The target is a cytoplasmic protein from Salmonella: MLTNVKEIKAIDFFTTGISMVNDKDTAVLISELMLRFGKEVDESVAVVQSRCDEDEFKVYREAVGFIMDEMLIKIMNPLYEKHPEIKPKGLK

Starting nanobody, with both chains numbered sequentially: EVQLQASGGGLVQAGGSLRLSCAASRSFFTFFISGWYRQAPGKQRELVASILMSGNTDYPDSVKGRFAISRDNAENTVYLQMNSLKPEDTAVYYCNTVDAQLDGFWGQGTQVTVSS

Predicted starting complex, target first:
């Protein structure tokens, strides 16, 4: 993932009350990306479990947990607050 | 399909404690968010505790400081420790788990009754 401070400025929703993504079609695309990424990262935990020592697996699973929490808190929750109609049914 | 088995409810006097358990048929490393909800007669189901994959927890003010959610990944089980119980905590308690694709799964309810 590339980071450019000037081009990433659009994520500065913390300062003005501007929602994460106003355009609904764009929000749908980002939601789909978040769901796909979450699935693939979770599947990587299974790969580590099957191929690595138990201690390495526990460290990796913990790291994945922090990453997935940040995806939920920083991107998915604000996205679904703005666009509740696209919120997955399991998410409360 | 994931199956959740909730247990641990019962009758308890006000001021007492109960511990609810929610056992899942699948490993918790595939589940992203877990929580406990309750529903009293004539009321809407409400969240009383949640725990994220990292272990981060959240509670509404009505139970904060009295209820504690925890998870045992080795046992595929989520717990709700309920302390300082009040008659207004009387409800059917349900556990819920959300997977990495944000699909939700519910257990059957377990009745908690708090007598004064």

All structures and binding changes here are computed predictions, not measurements.

Problem: In the starting binder, I33 in CDR1 rests on target L72, and A100 in CDR3 on target D42. Do I33->P and A100->K make the association less stable?

Solution: Yes, it is predicted to be far less stable, so the start remains the working design. No reliable binding pose emerges. Proline may distort the backbone, or lysine may be too long for alanine's place, but their effects cannot be separated.

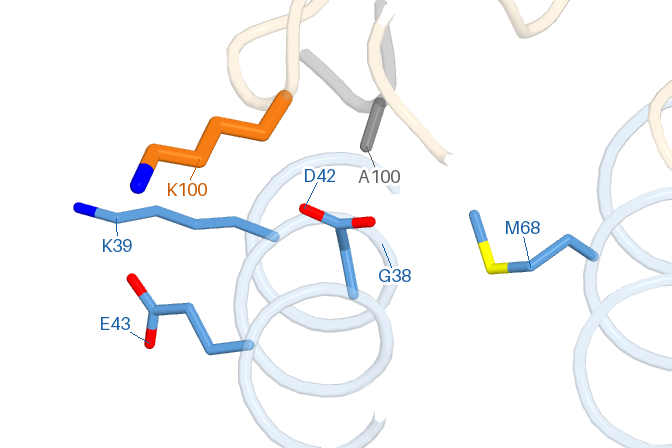
A100->K near target K39, D42 and E43, with the old side chain gray, the new one orange and target residues blue. Here and below, any dashes link polar atoms that lie close in one sampled model; the text goes by what most predictions agree on, which may be fewer bonds.

Problem: Binder S54 in CDR2 touches target F66 and hydrogen-bonds to target D69, while G104 in CDR3 only grazes target G90. Are S54->T and G104->N worth making?

Solution: Probably, yes. A gain in binding is predicted, and both enter the working design. T54 keeps serine's contacts, while N104 hydrogen-bonds to target K92 and the backbone of target G90. These new bonds are a plausible cause, though this step alone cannot assign credit.

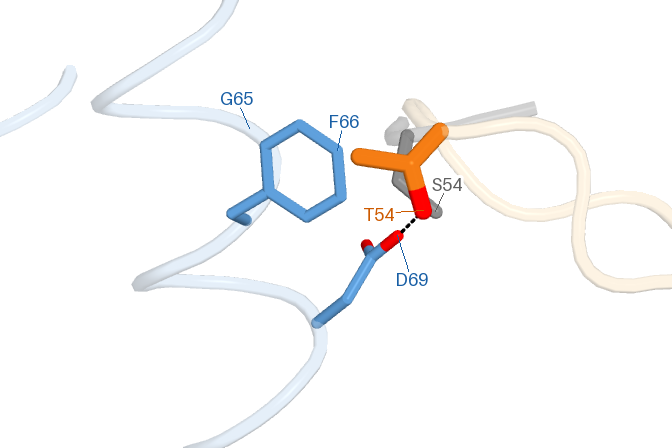
S54->T beside target G65, F66 and D69.

Problem: Binder N104 bonds to G90 and K92 in a target loop. Does reverting it, N104->G, reduce affinity?

Solution: Yes, predicted affinity decreases, so N104 stays. Glycine loses those bonds and hardly reaches target G90. Because binder T54 is unchanged, this step isolates the asparagine, whose amide probably helps fasten CDR3 to the loop.

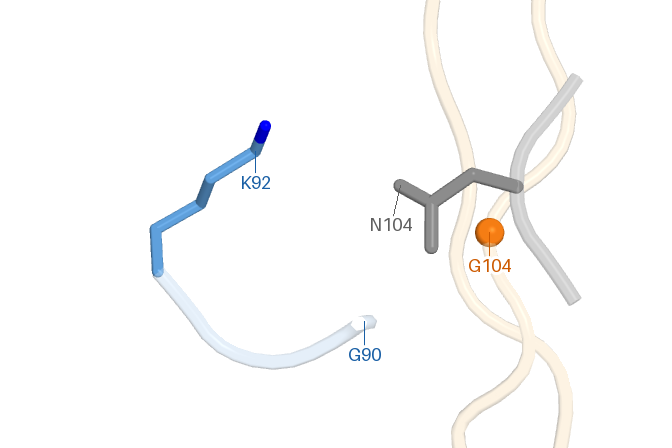
N104->G beside target G90 and K92.

Problem: Binder F29 in CDR1 lies against target V45 and R61. Can the F29->I variant out-bind the working design?

Solution: No, the prediction is about a tie, and F29 is kept. Isoleucine only brushes target D42 and R61, and binder M53 loses touch with target M68. That so little changes suggests the phenyl ring contributes little here.

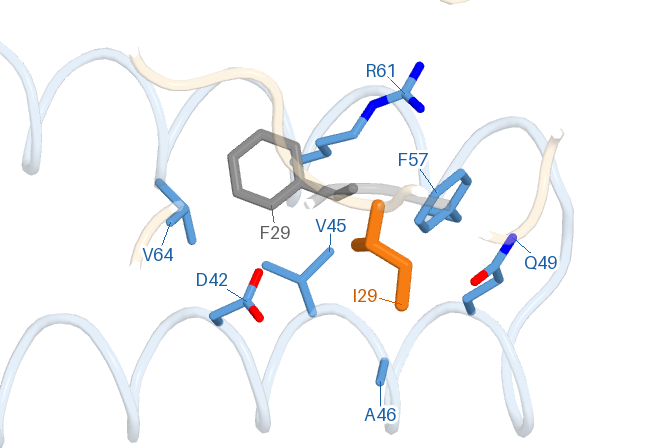
F29->I among target D42, V45 and R61.

Problem: Binder L52 in CDR2 sits against target D69, L72 and I73, and binder A100 against target D42. Do L52->N and A100->D destabilize the complex?

Solution: Yes, computed stability drops sharply, and neither is adopted. The variant cannot be placed with confidence. Asparagine brings a polar group to a largely hydrophobic patch, and aspartate may repel target D42; either could be responsible.

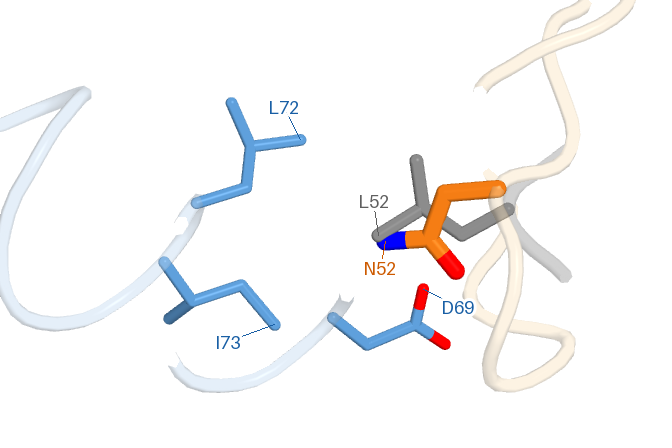
L52->N, overlaid on the earlier design's pose, with target D69, L72 and I73.

Problem: Next to binder L52 and its patch, M53 touches target G65 and M68 and bonds through its backbone to target D69. Is it worth combining L52->A and M53->Y?

Solution: Probably not; binding is predicted to fall, and the working design stands. There is no dependable pose to inspect. Alanine may be too short to cover target L72 and I73, or tyrosine may fit poorly against the helix.

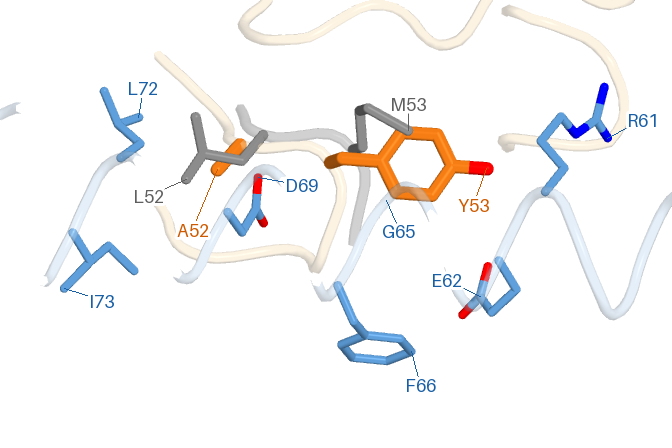
L52->A and M53->Y near target G65, D69, L72 and I73.

Problem: Binder F32 in CDR1 contacts target M68 and L72. Does F32->W lower affinity?

Solution: No, affinity is predicted to increase, and W32 is carried forward. It keeps both contacts, adds target M71 and M76, and hydrogen-bonds to the backbone of target M68. The larger indole probably fills this methionine-rich surface more completely.

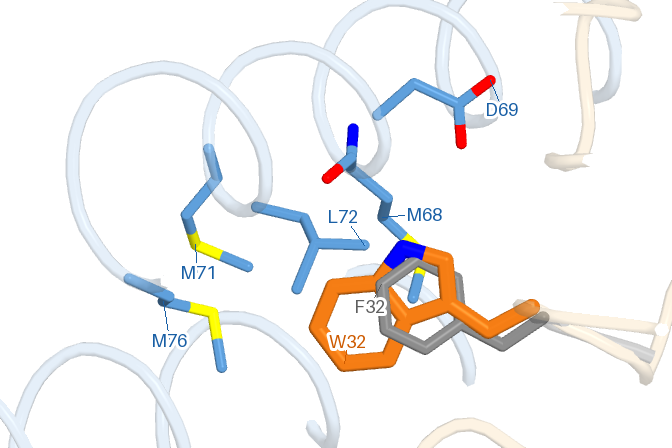
F32->W among target M68, M71, L72 and M76.

Problem: Binder V98 in CDR3 makes only glancing contact with target G90. Can the V98->P variant bind more tightly than the working design?

Solution: No, it is predicted to fall far short, and valine stays. No trustworthy pose is found. So faint a contact does not explain the loss; proline may disrupt the backbone at the base of CDR3.

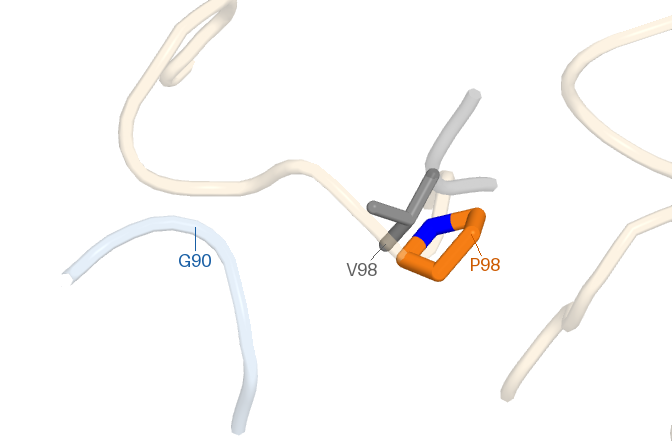
V98->P, overlaid on the earlier design's pose, near target G90.

Problem: Binder F29 now touches target V45, Q49, F57 and R61. Does F29->L make the association less stable?

Solution: No, the modelled association becomes far more stable, and L29 joins the working design. It nestles against target V45, A46 and F57, while binder T30 gains contact with target D42 and V45. Since isoleucine brings no predicted gain, leucine's particular shape probably matters, fitting this hydrophobic patch and letting its neighbor approach.

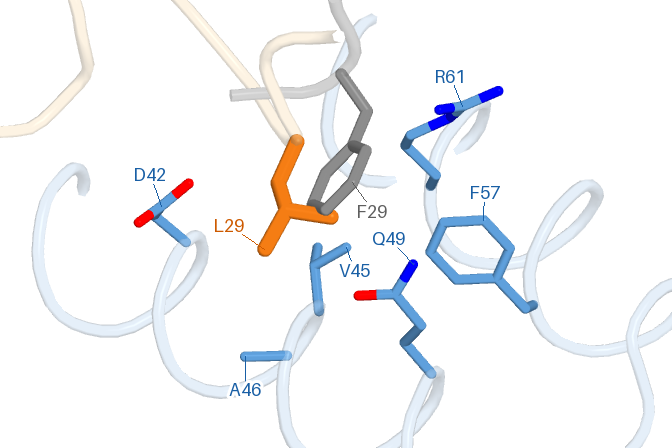
F29->L among target V45, A46, Q49, F57 and R61.

Problem: Binder M53 now lies against target R61 and G65, its backbone bonded to target D69. Is M53->Y worthwhile on its own?

Solution: Probably not; a large fall in binding is predicted, so methionine remains. Tyrosine keeps the backbone bond and target G65 but trades target R61 for E62. Binder L29 loses target F57, and binder T30 loses target V45 and its backbone bond to target D42. The rigid ring may push CDR1 out of position.

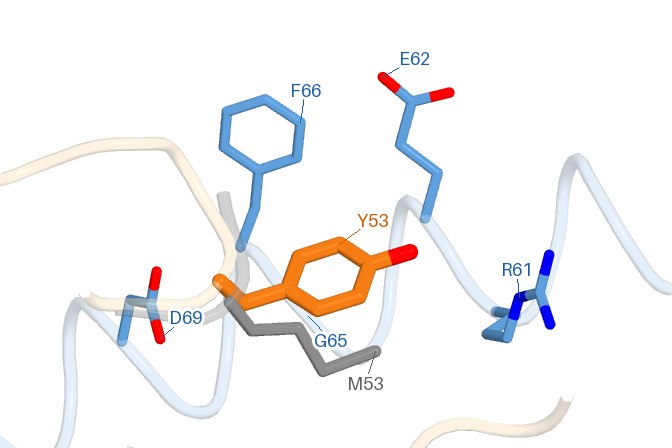
M53->Y beside target R61, E62, G65 and D69.

Problem: Binder L29 occupies the patch formed by target V45, A46 and F57. Does L29->M reduce affinity?

Solution: Yes, computed affinity decreases greatly, and leucine is retained. Methionine touches target R61 instead, and binder T30 loses its packing and hydrogen bonds with target D42. Hydrophobicity alone seems insufficient, as the flexible, unbranched chain does not reproduce leucine's fit.

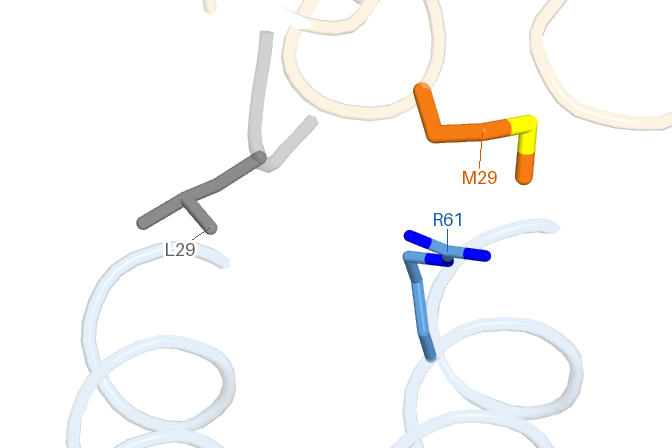
L29->M near target R61, with the old binder overlaid on the new pose.

Problem: In CDR3, binder L102 contacts target L35, P88 and L91, and binder N104 bonds to the backbone of target G90. Can a variant with L102->F and N104->W out-bind the working design?

Solution: No, it falls far short in the prediction, and both are dropped. Its pose is uncertain. The rings may crowd the target loop, and tryptophan removes an amide already seen to help, but neither replacement is isolated here.

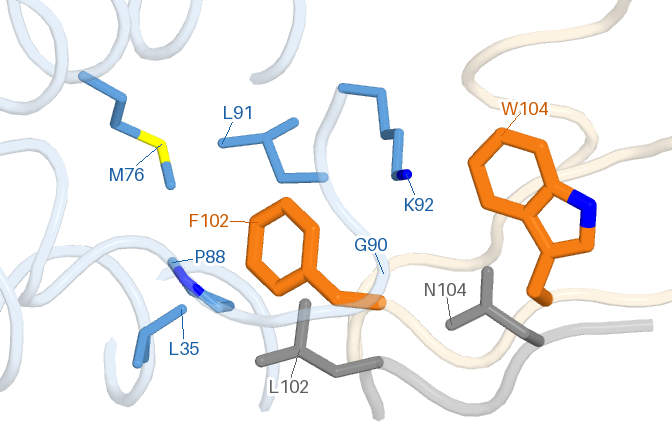
L102->F and N104->W near target L35, P88, G90 and L91.

Problem: Binder W32 now spans target G38, M68, M71, L72, M76 and L91. Does W32->Y weaken the association?

Solution: Yes, it is expected to be much weaker, so W32 stays. Tyrosine touches only target M68, bonding to its backbone, and binder T30 loses its backbone bond to target D42. A hydrogen bond apparently cannot substitute for broad nonpolar coverage.

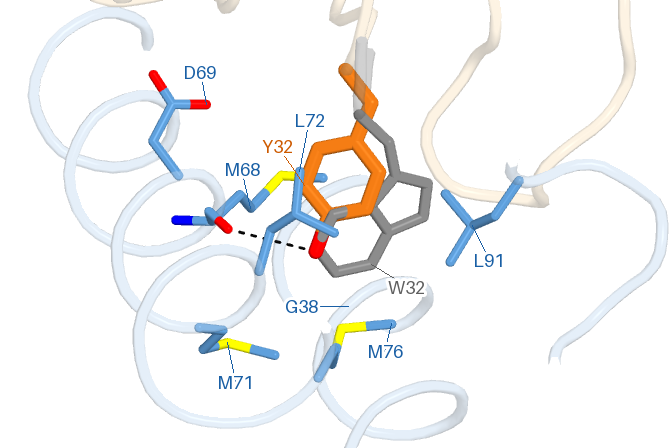
W32->Y among target M68, M71, L72 and M76.

Problem: Binder L102 sits among target L35, P88 and L91. Is L102->Y worth making?

Solution: Probably not; predicted binding falls steeply, and the replacement is discarded. Tyrosine keeps target L35 and L91 but exchanges P88 for M76. Despite new contacts elsewhere, binder L29 loses target V45 and F57, suggesting that the larger side chain fits only at CDR1's expense.

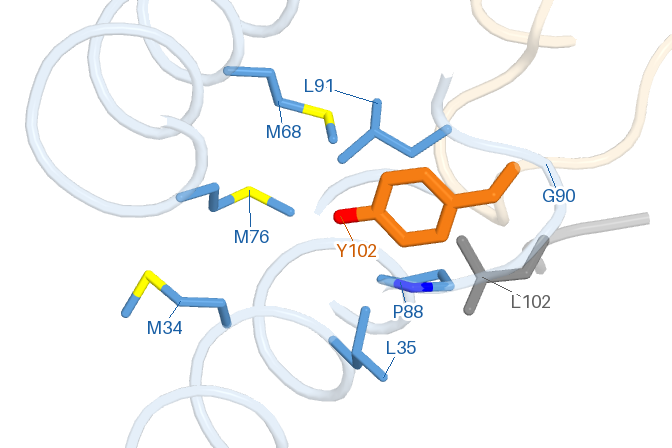
L102->Y among target L35, M76, P88 and L91.

Problem: Binder L29 touches target V45, A46 and F57, and binder L102 touches target L35, P88 and L91. Do L29->F and L102->W reduce affinity?

Solution: Yes, modelled affinity is far lower, and both leucines stay. F29 finds no lasting contact. W102 reaches target L35, L72, M76 and L91, while binder W32 loses target G38 and M76. The tryptophans may compete for space, though undoing the favorable L29 could also explain the loss.

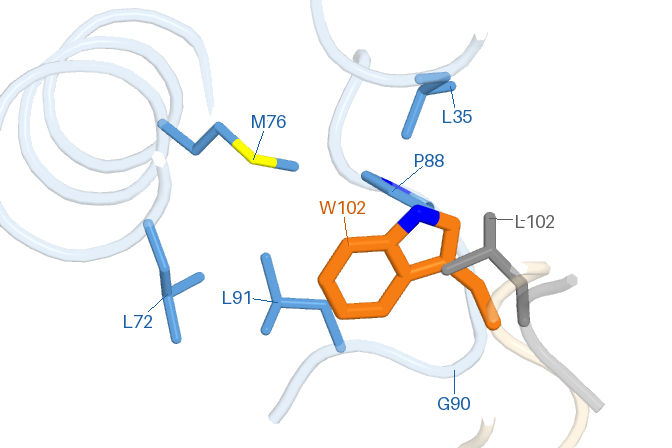
L102->W among target L35, L72, M76 and L91.

Problem: Binder W32 covers the surface around target M68, M71, L72 and M76. Can the W32->L variant out-bind the working design?

Solution: No, its predicted binding is far weaker, and tryptophan is kept. Leucine reaches only target M68. The binder shifts, its F28 taking over target A46 and F57 as its L29 leaves that patch. The indole's bulk probably helps set the whole pose.

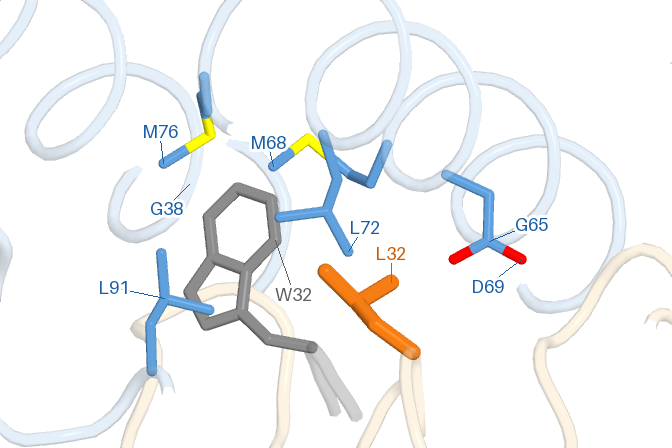
W32->L among target G38, M68, L72 and M76.

Problem: Binder G55 in CDR2 just skims target D69, while binder L102 rests on target L35, P88 and L91. Do G55->Q and L102->R make the complex less stable?

Solution: Yes, a large loss of stability is predicted, and neither is kept. No convincing pose results. Arginine would put a charge in a hydrophobic site, and glutamine may strain a turn suited to glycine; either or both could matter.

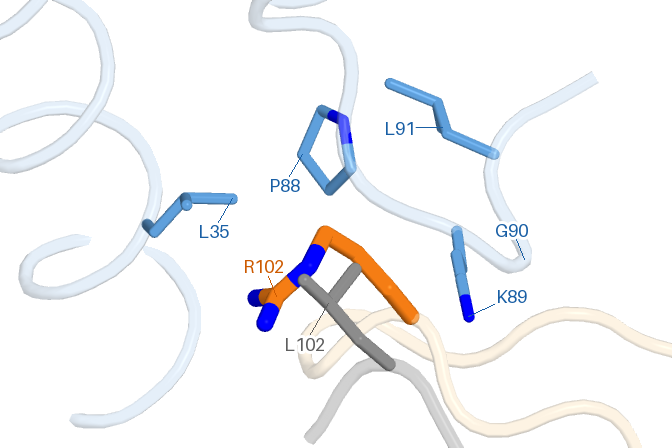
L102->R near target L35, P88 and L91.

Problem: Binder G55 lies at the edge of contact with the acidic target D69. Is G55->K worth making?

Solution: Probably not; binding is predicted to fall heavily, and glycine remains. Lysine forms no persistent contact, let alone a salt bridge, and binder T30 loses contacts with target D42 and V45. The local contacts offer no clear cause, but CDR2 may need glycine's backbone freedom.

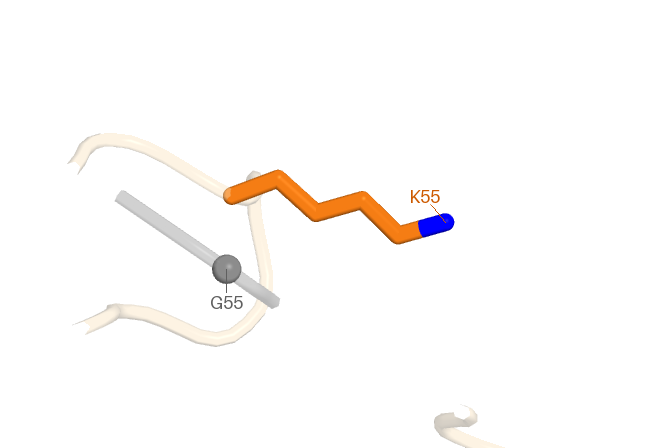
G55->K, with no target residue close enough to draw.

The best design overall carries F29->L, F32->W, S54->T and G104->N. Its interface is modelled with confidence, and it is predicted to bind far better than the start.

Final sequence: EVQLQASGGGLVQAGGSLRLSCAASRSFLTFWISGWYRQAPGKQRELVASILMTGNTDYPDSVKGRFAISRDNAENTVYLQMNSLKPEDTAVYYCNTVDAQLDNFWGQGTQVTVSS

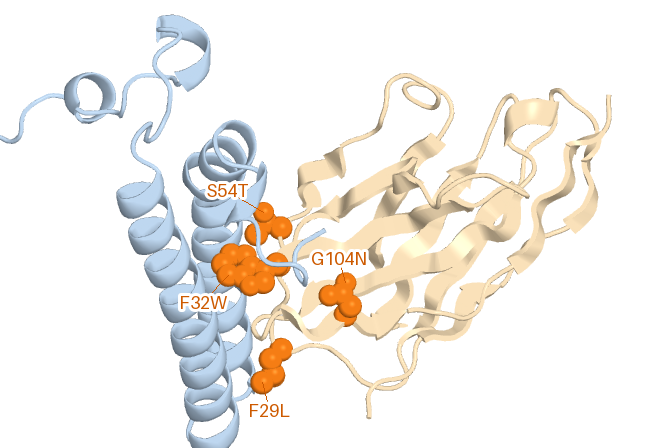
The final complex, with the target pale blue, the binder pale orange and side chains that differ from the start as orange spheres.

The predictions favor a binder with closely fitted hydrophobic side chains: leucine at 29 for target V45, A46 and F57, tryptophan at 32 for the surface around target M68, M71, L72 and M76, and leucine at 102 for target L35, P88 and L91. Binder L52 and M53 lie along the helix bearing target D69. Methionine is preferred to tyrosine at 53, while the evidence for L52 comes only from paired replacements.

Around this core, the favored design uses small polar groups. Binder N104 bonds to the backbone of target G90, binder T30 and Q101 to target D42, and binder T54 to target D69. Of these, only N104 has a benefit shown in isolation.

The predictions argue against shrinking binder W32, putting methionine or phenylalanine at 29, tyrosine at 53 or 102, proline at 98 or lysine at 55. Paired replacements also cast doubt on proline at 33, charge at 100, and arginine or other rings at 102. Above all, they favor side chains that fill their own site while leaving binder L29, T30 and W32 seated.